Client: The target is a hydrogenase maturation protease from Immundisolibacter: MRQRVLGIGNGARRDDGVGVWVAQALAARLGDSLDVRVLGDDGFQLVDALGGIDAALLIDAVQSGAPPGTVHRFDAAREPLPPALLRCSTHLLGVAEAVELARALGQLPARVAVYGIEGADFGLGEGLSAPVAAAAAGLVEELATNLTDPPCTNTP

The starting design is a 63-residue minibinder: MSPAMQFLMRLYDEVERRIRILKRRMRMFGASKADIRELRKLKRDRKSLERFYEQLRRREARQ

Predicted starting complex, target first:
Amino acid sequence: MRQRVLGIGNGARRDDGVGVWVAQALAARLGDSLDVRVLGDDGFQLVDALGGIDAALLIDAVQSGAPPGTVHRFDAAREPLPPALLRCSTHLLGVAEAVELARALGQLPARVAVYGIEGADFGLGEGLSAPVAAAAAGLVEELATNLTDPPCTNTP
Amino acid sequence: MSPAMQFLMRLYDEVERRIRILKRRMRMFGASKADIRELRKLKRDRKSLERFYEQLRRREARQ
Repeated sequence: MRQRVLGIGNGARRDDGVGVWVAQALAARLGDSLDVRVLGDDGFQLVDALGGIDAALLIDAVQSGAPPGTVHRFDAAREPLPPALLRCSTHLLGVAEAVELARALGQLPARVAVYGIEGADFGLGEGLSAPVAAAAAGLVEELATNLTDPPCTNTP
Repeated sequence: MSPAMQFLMRLYDEVERRIRILKRRMRMFGASKADIRELRKLKRDRKSLERFYEQLRRREARQ
């Protein structure tokens, strides 16, 4: 079974870097056994990165009005993602749209888990705000546990 | 025409429009490093859309 972790965002935009931060932390923790990719604001590259694999784990920032650090969890193989929740700086092809395009192309993995972390600060600059950093660290712990012991094949 | 094909065609038209506007601006006012990066990204996106269009067209023709 081939898995890929996809950290999405822009580390130069404060909390918009949370997906990248989580993905990089997982790569550092789990080593070469984990296929980790960092995708900036390029939804077209996301369509390509979803192909040829059995499971995808996407991490991105969310801006929905929920408290900063709220972790939103979606099963994108089962249902379409809410279109406006996940950040994409280009606005040409968003994450939700890229996932649906991959589905239409027959390239969507059988398992697609999406984690959105509610951001507080999307201004220029590096570093995560305190509530986002705490949520990201917690998510890294959760995901590192799950990825070390692969899930059952019949879990949708 | 399927909704996915219509979506791809709208994206393609938008990318072409952005390329045209950016090239005009670069000719009139000179190209910055940011302009060159954006043009390269738009051209890459156009190539991706052409590839996705062919994939989708072939997949839908099998149905």

How does it sit?

Consultant: All structures and binding effects here come from computation, not measurement. On the binder's first helix, F7 meets target L93 and E97, L8 meets target L101, and L11, E14, V15 and R18 gather around target loop residue L92.

On the second helix, D45, S48 and L49 touch target F44, while F52 spans target F44, V47, D48, L101 and L105. Binder R51 forms a salt bridge with target D48, and binder L56 and R59 reach target A104 and L105.

Client: With that as parent, is V15A with F52S harmful or helpful?

Consultant: Very harmful, by prediction. Serine keeps only target L101 of the ring's partners, alanine just grazes target L92, and binder R51 loses its salt bridge. Both mutations probably sacrifice hydrophobic burial.

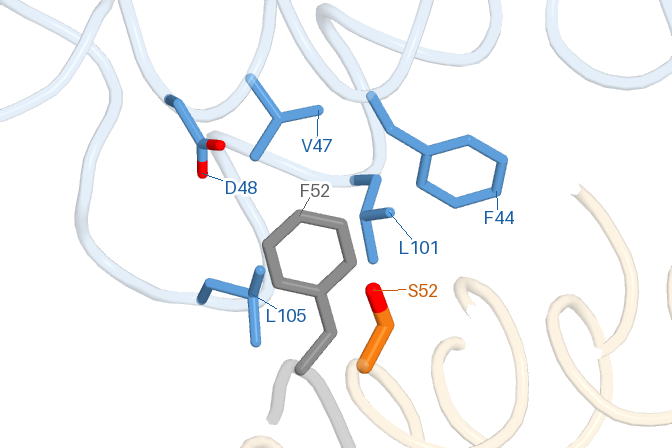
F52S is shown with the old side chain gray, the new orange, and target F44, V47, D48, L101 and L105 blue. Dashes in these pictures mark polar contacts in a single prediction; some don't hold up in repeat predictions, and the text doesn't count them.

Client: Is F7K with Q55P better, worse or the same as the parent?

Consultant: Far worse, as modelled. No reliable pose emerges, so contacts cannot explain it. Proline may disrupt the second helix, and lysine may poorly replace the ring against target L93.

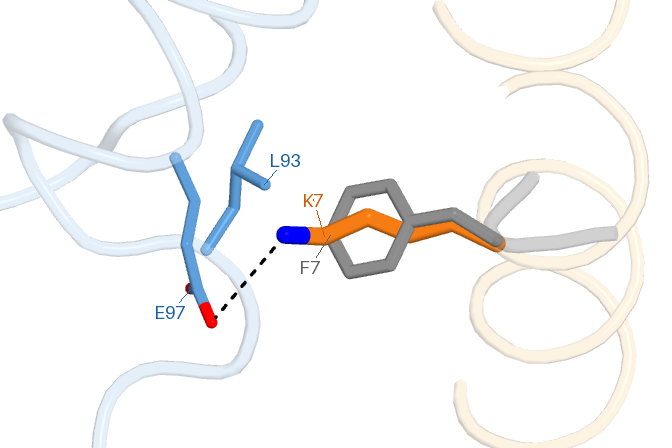
F7K is shown with target L93 and E97.

Client: Should R18V with Q55E bind worse?

Consultant: Yes, it is predicted to. Glutamate settles against target L105, but valine loses arginine's contact with target L92, apparently a poor trade.

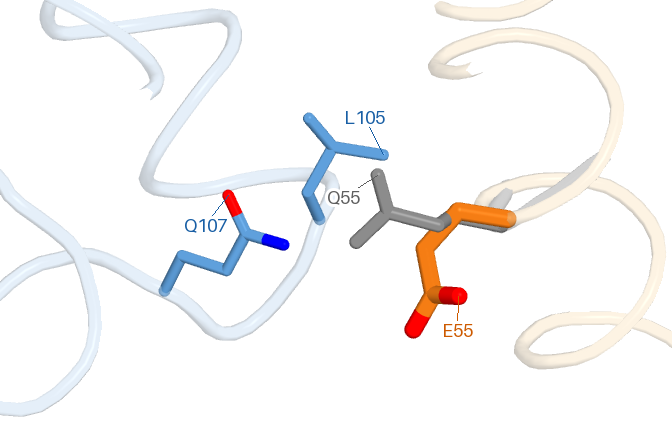
Q55E is shown with target L105 and Q107.

Client: Does A4D with L8W lose or gain affinity?

Consultant: It loses predicted affinity. Aspartate touches target A104, but tryptophan gives up target L101 and neighboring contacts shift. The ring may be too bulky there.

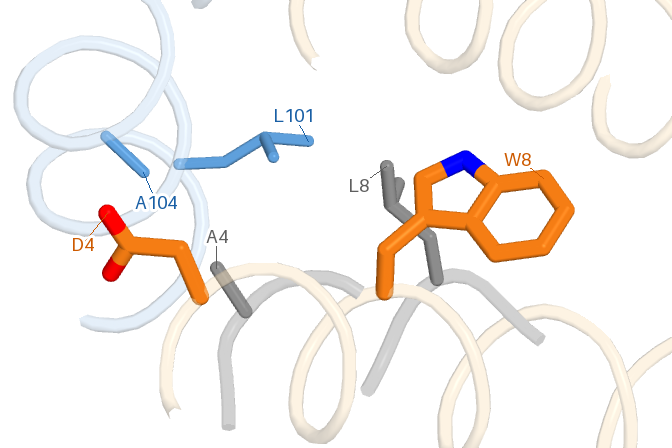
A4D and L8W appear with target L101 and A104.

Client: Is binding worse or better with F7M and L8I?

Consultant: Neither; the prediction is about unchanged. Methionine loses target L93 but keeps E97, and isoleucine still meets target L101. These hydrophobic swaps seem tolerated, but the parent stays.

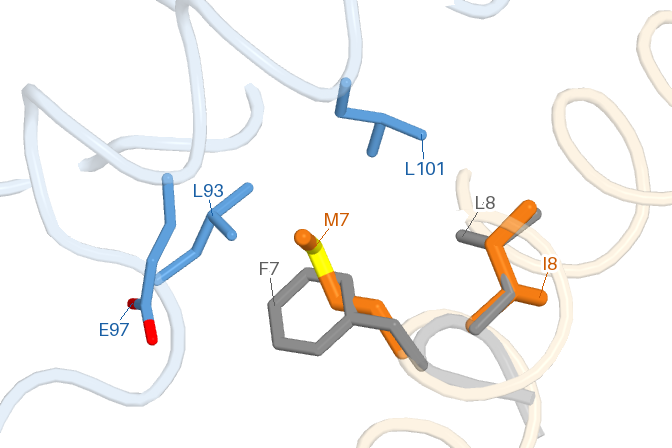
F7M and L8I appear with target L93, E97 and L101.

Client: Does A4P with M9F cost us anything?

Consultant: No, it gains predicted binding and becomes the parent. Proline rests on target A104, which alanine only brushed, and may suit the helix's beginning. Binder position 9 makes no stable contact before or after, though an indirect contribution is possible.

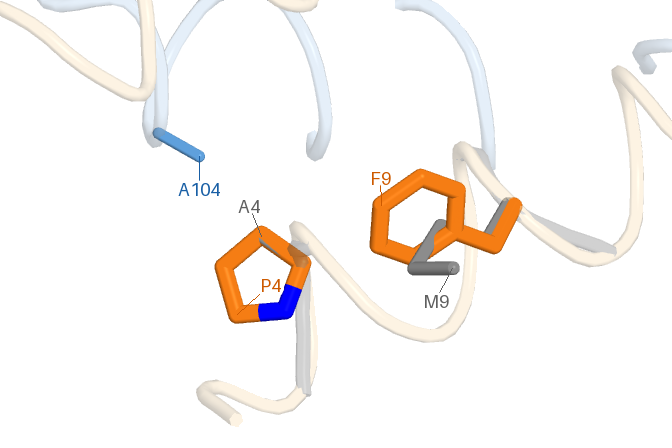
A4P and M9F appear with target A104.

Client: Is F7L with F52W harmful or helpful?

Consultant: Helpful in the prediction, so both carry forward. Tryptophan covers target F44, V47, L101 and L105, perhaps filling that hydrophobic patch better. Leucine keeps target E97, which gains a salt bridge from binder R10, while binder L11 takes over target L93. Either mutation could be responsible.

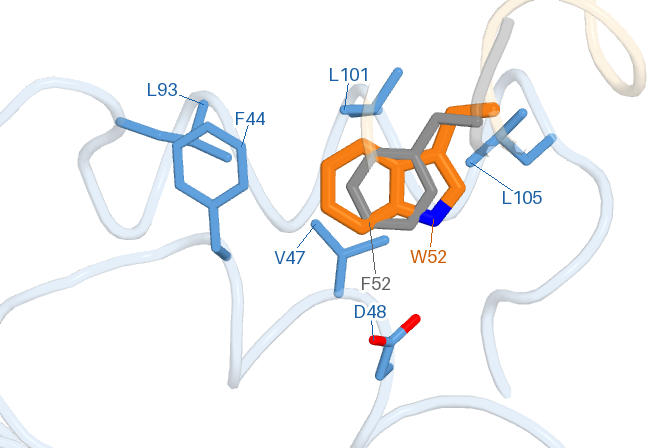
F52W is shown with target F44, V47, D48, L93, L101 and L105.

Client: Is R18I with R51Q better, worse or the same as this parent?

Consultant: About the same, as computed, and it isn't kept. Isoleucine still touches target L92. The parent's hydrogen bond to the target T90 backbone and its salt bridge with target D48 disappear, suggesting neither is essential.

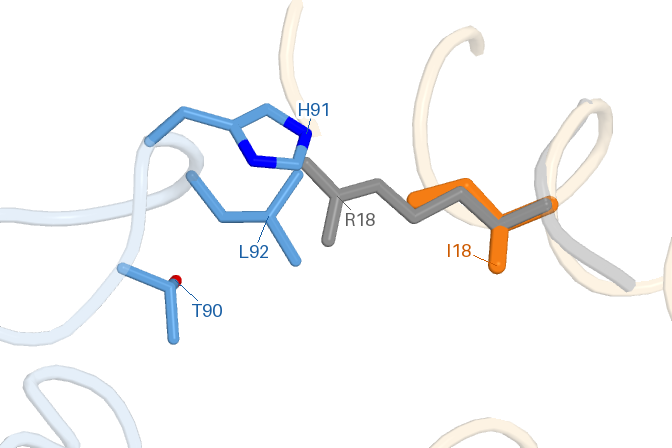
R18I is shown with target T90, H91 and L92.

Client: Should we expect weaker binding from P4E with L7M?

Consultant: Yes, weaker is the prediction. The new residues still touch target A104 and E97 respectively, so the contacts leave this unexplained.

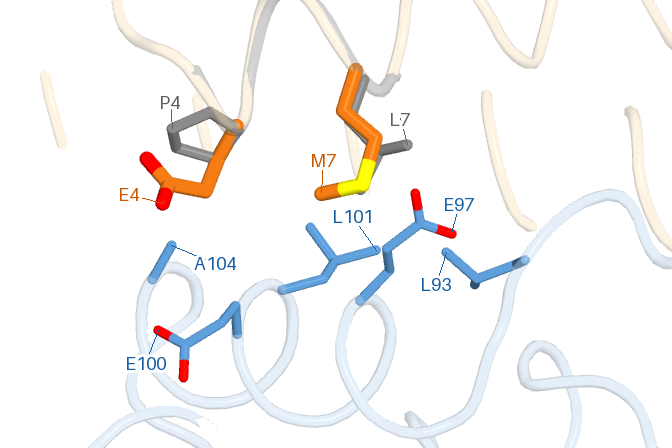
P4E and L7M appear with target L93, E97, E100, L101 and A104.

Client: Does L11Q with R18S lose or gain affinity?

Consultant: It loses modelled affinity. Glutamine stays against target L92 and L93, where a polar group probably fits less well. Serine lets go of target T90 and L92, and binder R10 loses its salt bridge.

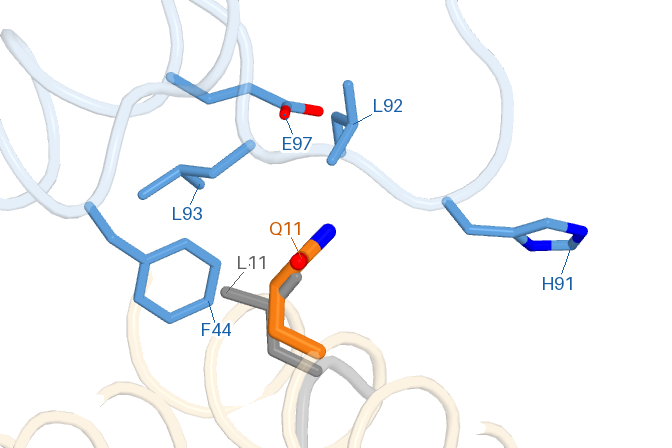
L11Q is shown with target F44, H91, L92, L93 and E97.

Client: Is binding worse or better with E50K and Q55K?

Consultant: Better, by prediction, making this candidate the parent. Where glutamine only skimmed the surface, binder K55 lies along target L105 and hydrogen-bonds to target Q107. Binder position 50 has no lasting contact either way, though added positive charge may suit this acidic target.

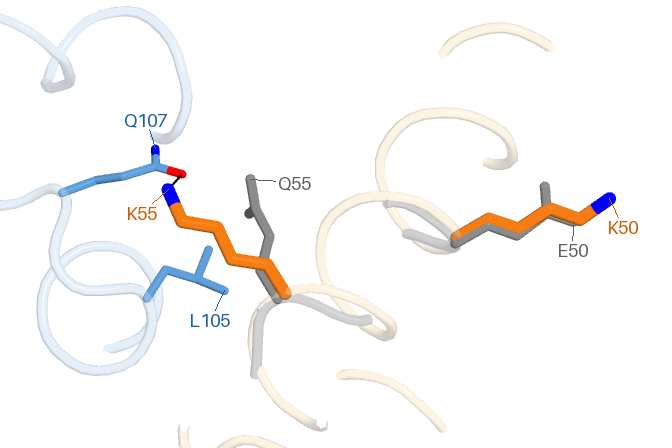
Q55K and E50K appear with target L105 and Q107.

Client: Does D45Q with W52M cost anything?

Consultant: Yes, predicted binding drops. Glutamine replaces a like-charge pairing with a hydrogen bond to target D42, but binder K41 loses its salt bridge there. Methionine gives up target F44 and tryptophan's hydrogen bond to target D48. Those losses plausibly outweigh the gain.

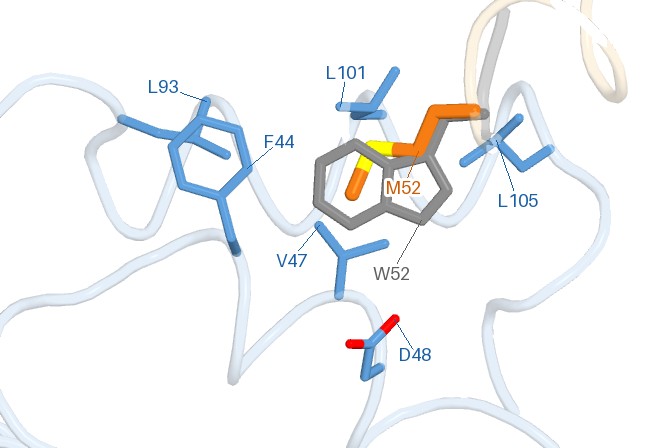
W52M is shown with target F44, V47, D48, L93, L101 and L105.

Client: Is L11F with R59Q harmful or helpful?

Consultant: Very harmful, as modelled. Phenylalanine keeps target L92 and L93, but binder L7 leaves target E97, perhaps through crowding. Glutamine hydrogen-bonds to the target backbone at L105 instead of A104, possibly a poorer hold on that helix end.

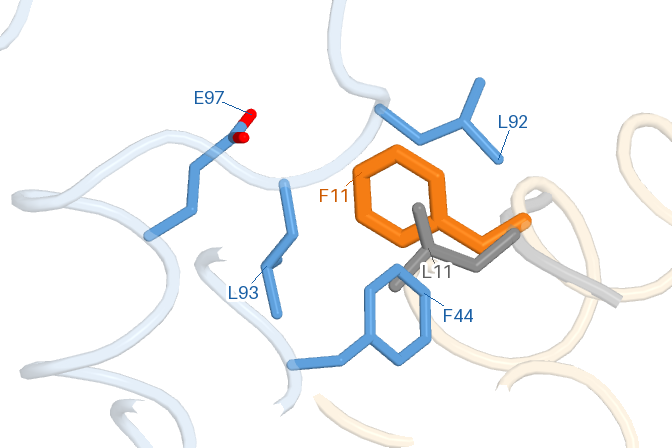
L11F is shown with target F44, L92, L93 and E97.

Client: Is D45S with K55T better, worse or the same?

Consultant: Predicted about the same, so the parent stays. Contacts with target F44 and L105 persist. Removing repulsion near target D42 may offset losing the hydrogen bond to target Q107.

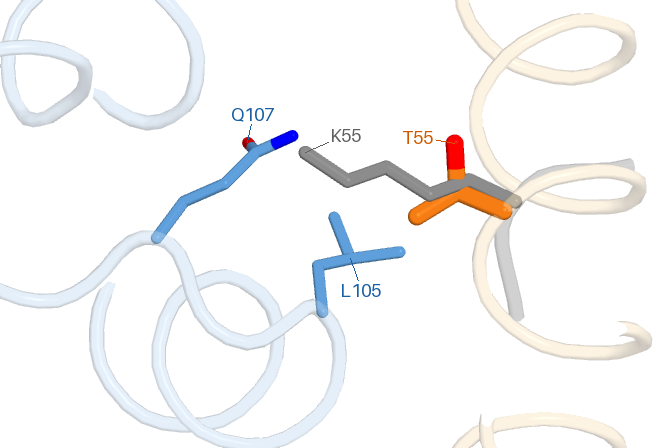
K55T is shown with target L105 and Q107.

Client: Should the candidate with L11E and L49F bind worse?

Consultant: Yes, far worse in the prediction. Glutamate hydrogen-bonds to the target L93 backbone, but leaves target L92 and brings negative charge near target E97, probably a costly exchange. Phenylalanine hardly reaches target F44, where leucine sat.

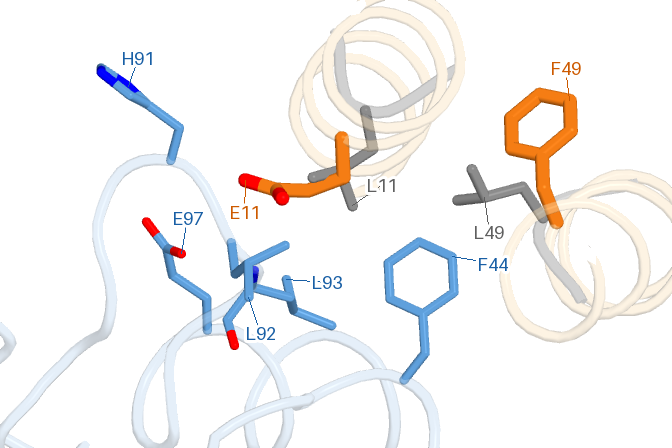
L11E and L49F appear with target F44, H91, L92, L93 and E97.

Client: Does L8H with R10F lose or gain affinity?

Consultant: It loses computed affinity. Neither new residue holds a contact, so the packing against target L101 and the salt bridge with target E97 both vanish, which likely explains it.

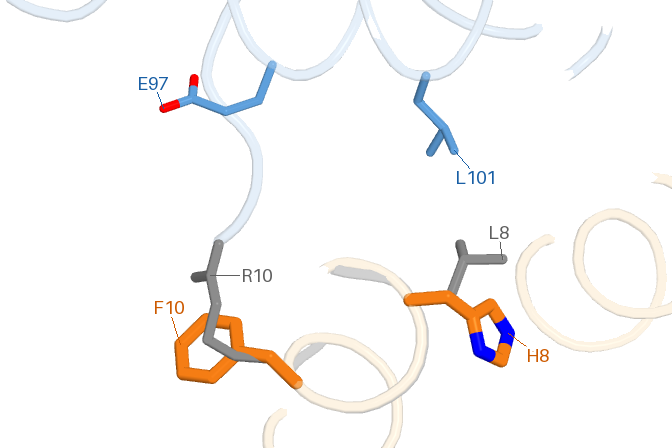
L8H and R10F appear with target E97 and L101.

Client: Is binding worse or better with R18W and R59G?

Consultant: Worse, as predicted. Binder position 18 only grazes target L92 either way. Glycine forfeits target L105 and the backbone hydrogen bond to target A104, and may also loosen the binder's helix.

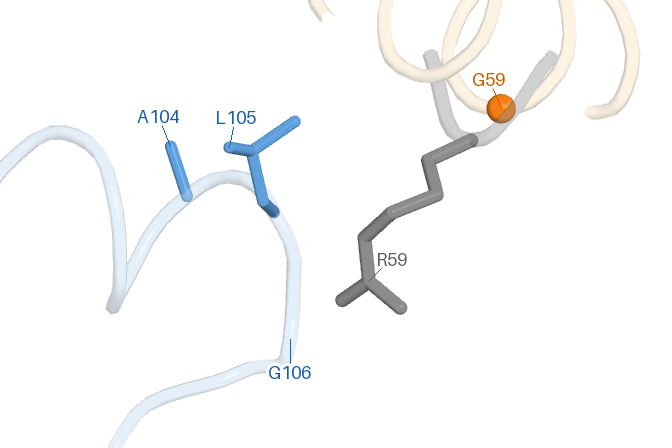
R59G is shown with target A104, L105 and G106.

Client: Is there any cost to E14Q with L56E?

Consultant: Yes, a large predicted loss. Binder position 56 moves from target A104 to L105, placing a charge against a hydrophobic side chain, which is probably unfavorable. Target L92 also loses binder L11 and is only brushed by the glutamine.

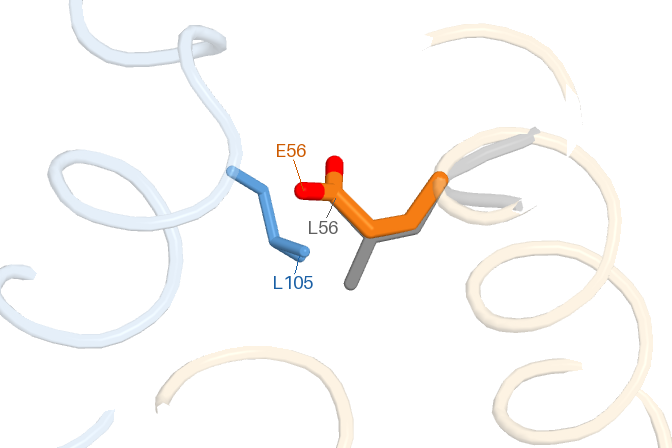
L56E is shown with target L105, the old binder overlaid on the new pose.

Client: Is L7Y with D45E harmful or helpful?

Consultant: Harmful, by prediction. Tyrosine reaches target L93 while binder L11 loses it, suggesting competition for space. Glutamate keeps negative charge beside target D42, and binder K41's salt bridge there disappears.

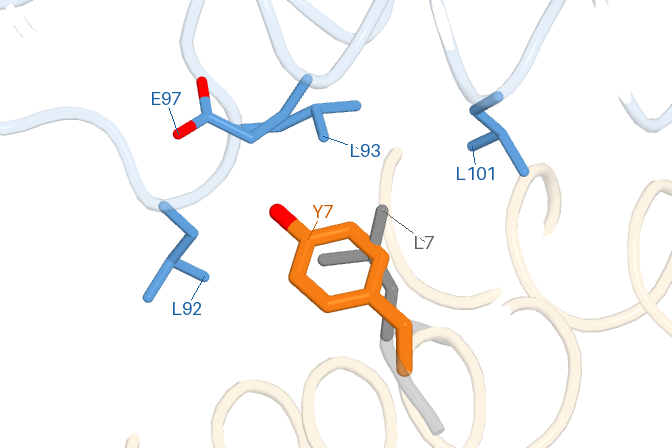
L7Y is shown with target L92, L93, E97 and L101.

Client: Which design comes out best?

Consultant: The one carrying A4P, F7L, M9F, E50K, F52W and Q55K: MSPPMQLLFRLYDEVERRIRILKRRMRMFGASKADIRELRKLKRDRKSLKRWYEKLRRREARQ

It is predicted to bind far better than the start, with a confidently modelled interface.

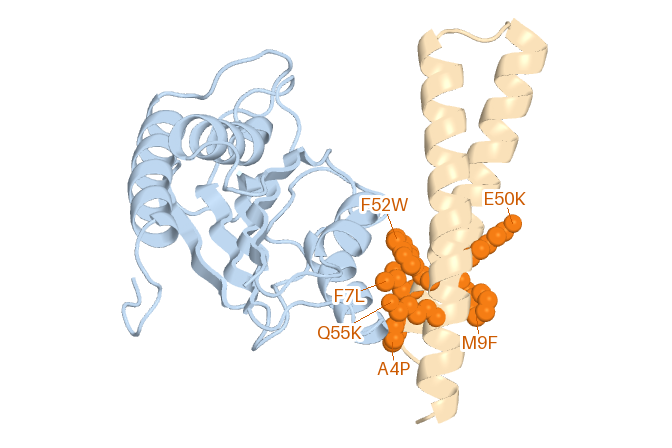
The whole final complex shows the target pale blue, the binder pale orange, and side chains that differ from the start as orange spheres.

Client: What does this target want from a binder?

Consultant: Mutations came in pairs, so individual preferences are inferences. The predictions favor a hydrophobic center: a large aromatic at binder position 52 over target F44, V47, L101 and L105, leucine at 11 against target L92 and L93, and leucines at 49 and 56 against target F44 and A104. Medium-sized hydrophobic residues suit binder positions 7 and 8, and proline suits 4.

Around that center, they favor positive side chains: binder R10 and K41 for target E97 and D42, binder K55 for target Q107, and binder R59 for the target A104 backbone. Binder positions 18, 45, 51 and 55 tolerate some substitutions.

They disfavor shrinking binder position 52 or 59, putting rings at 8 or 11, placing polar or acidic groups at 11 or 56, and introducing proline within the second helix.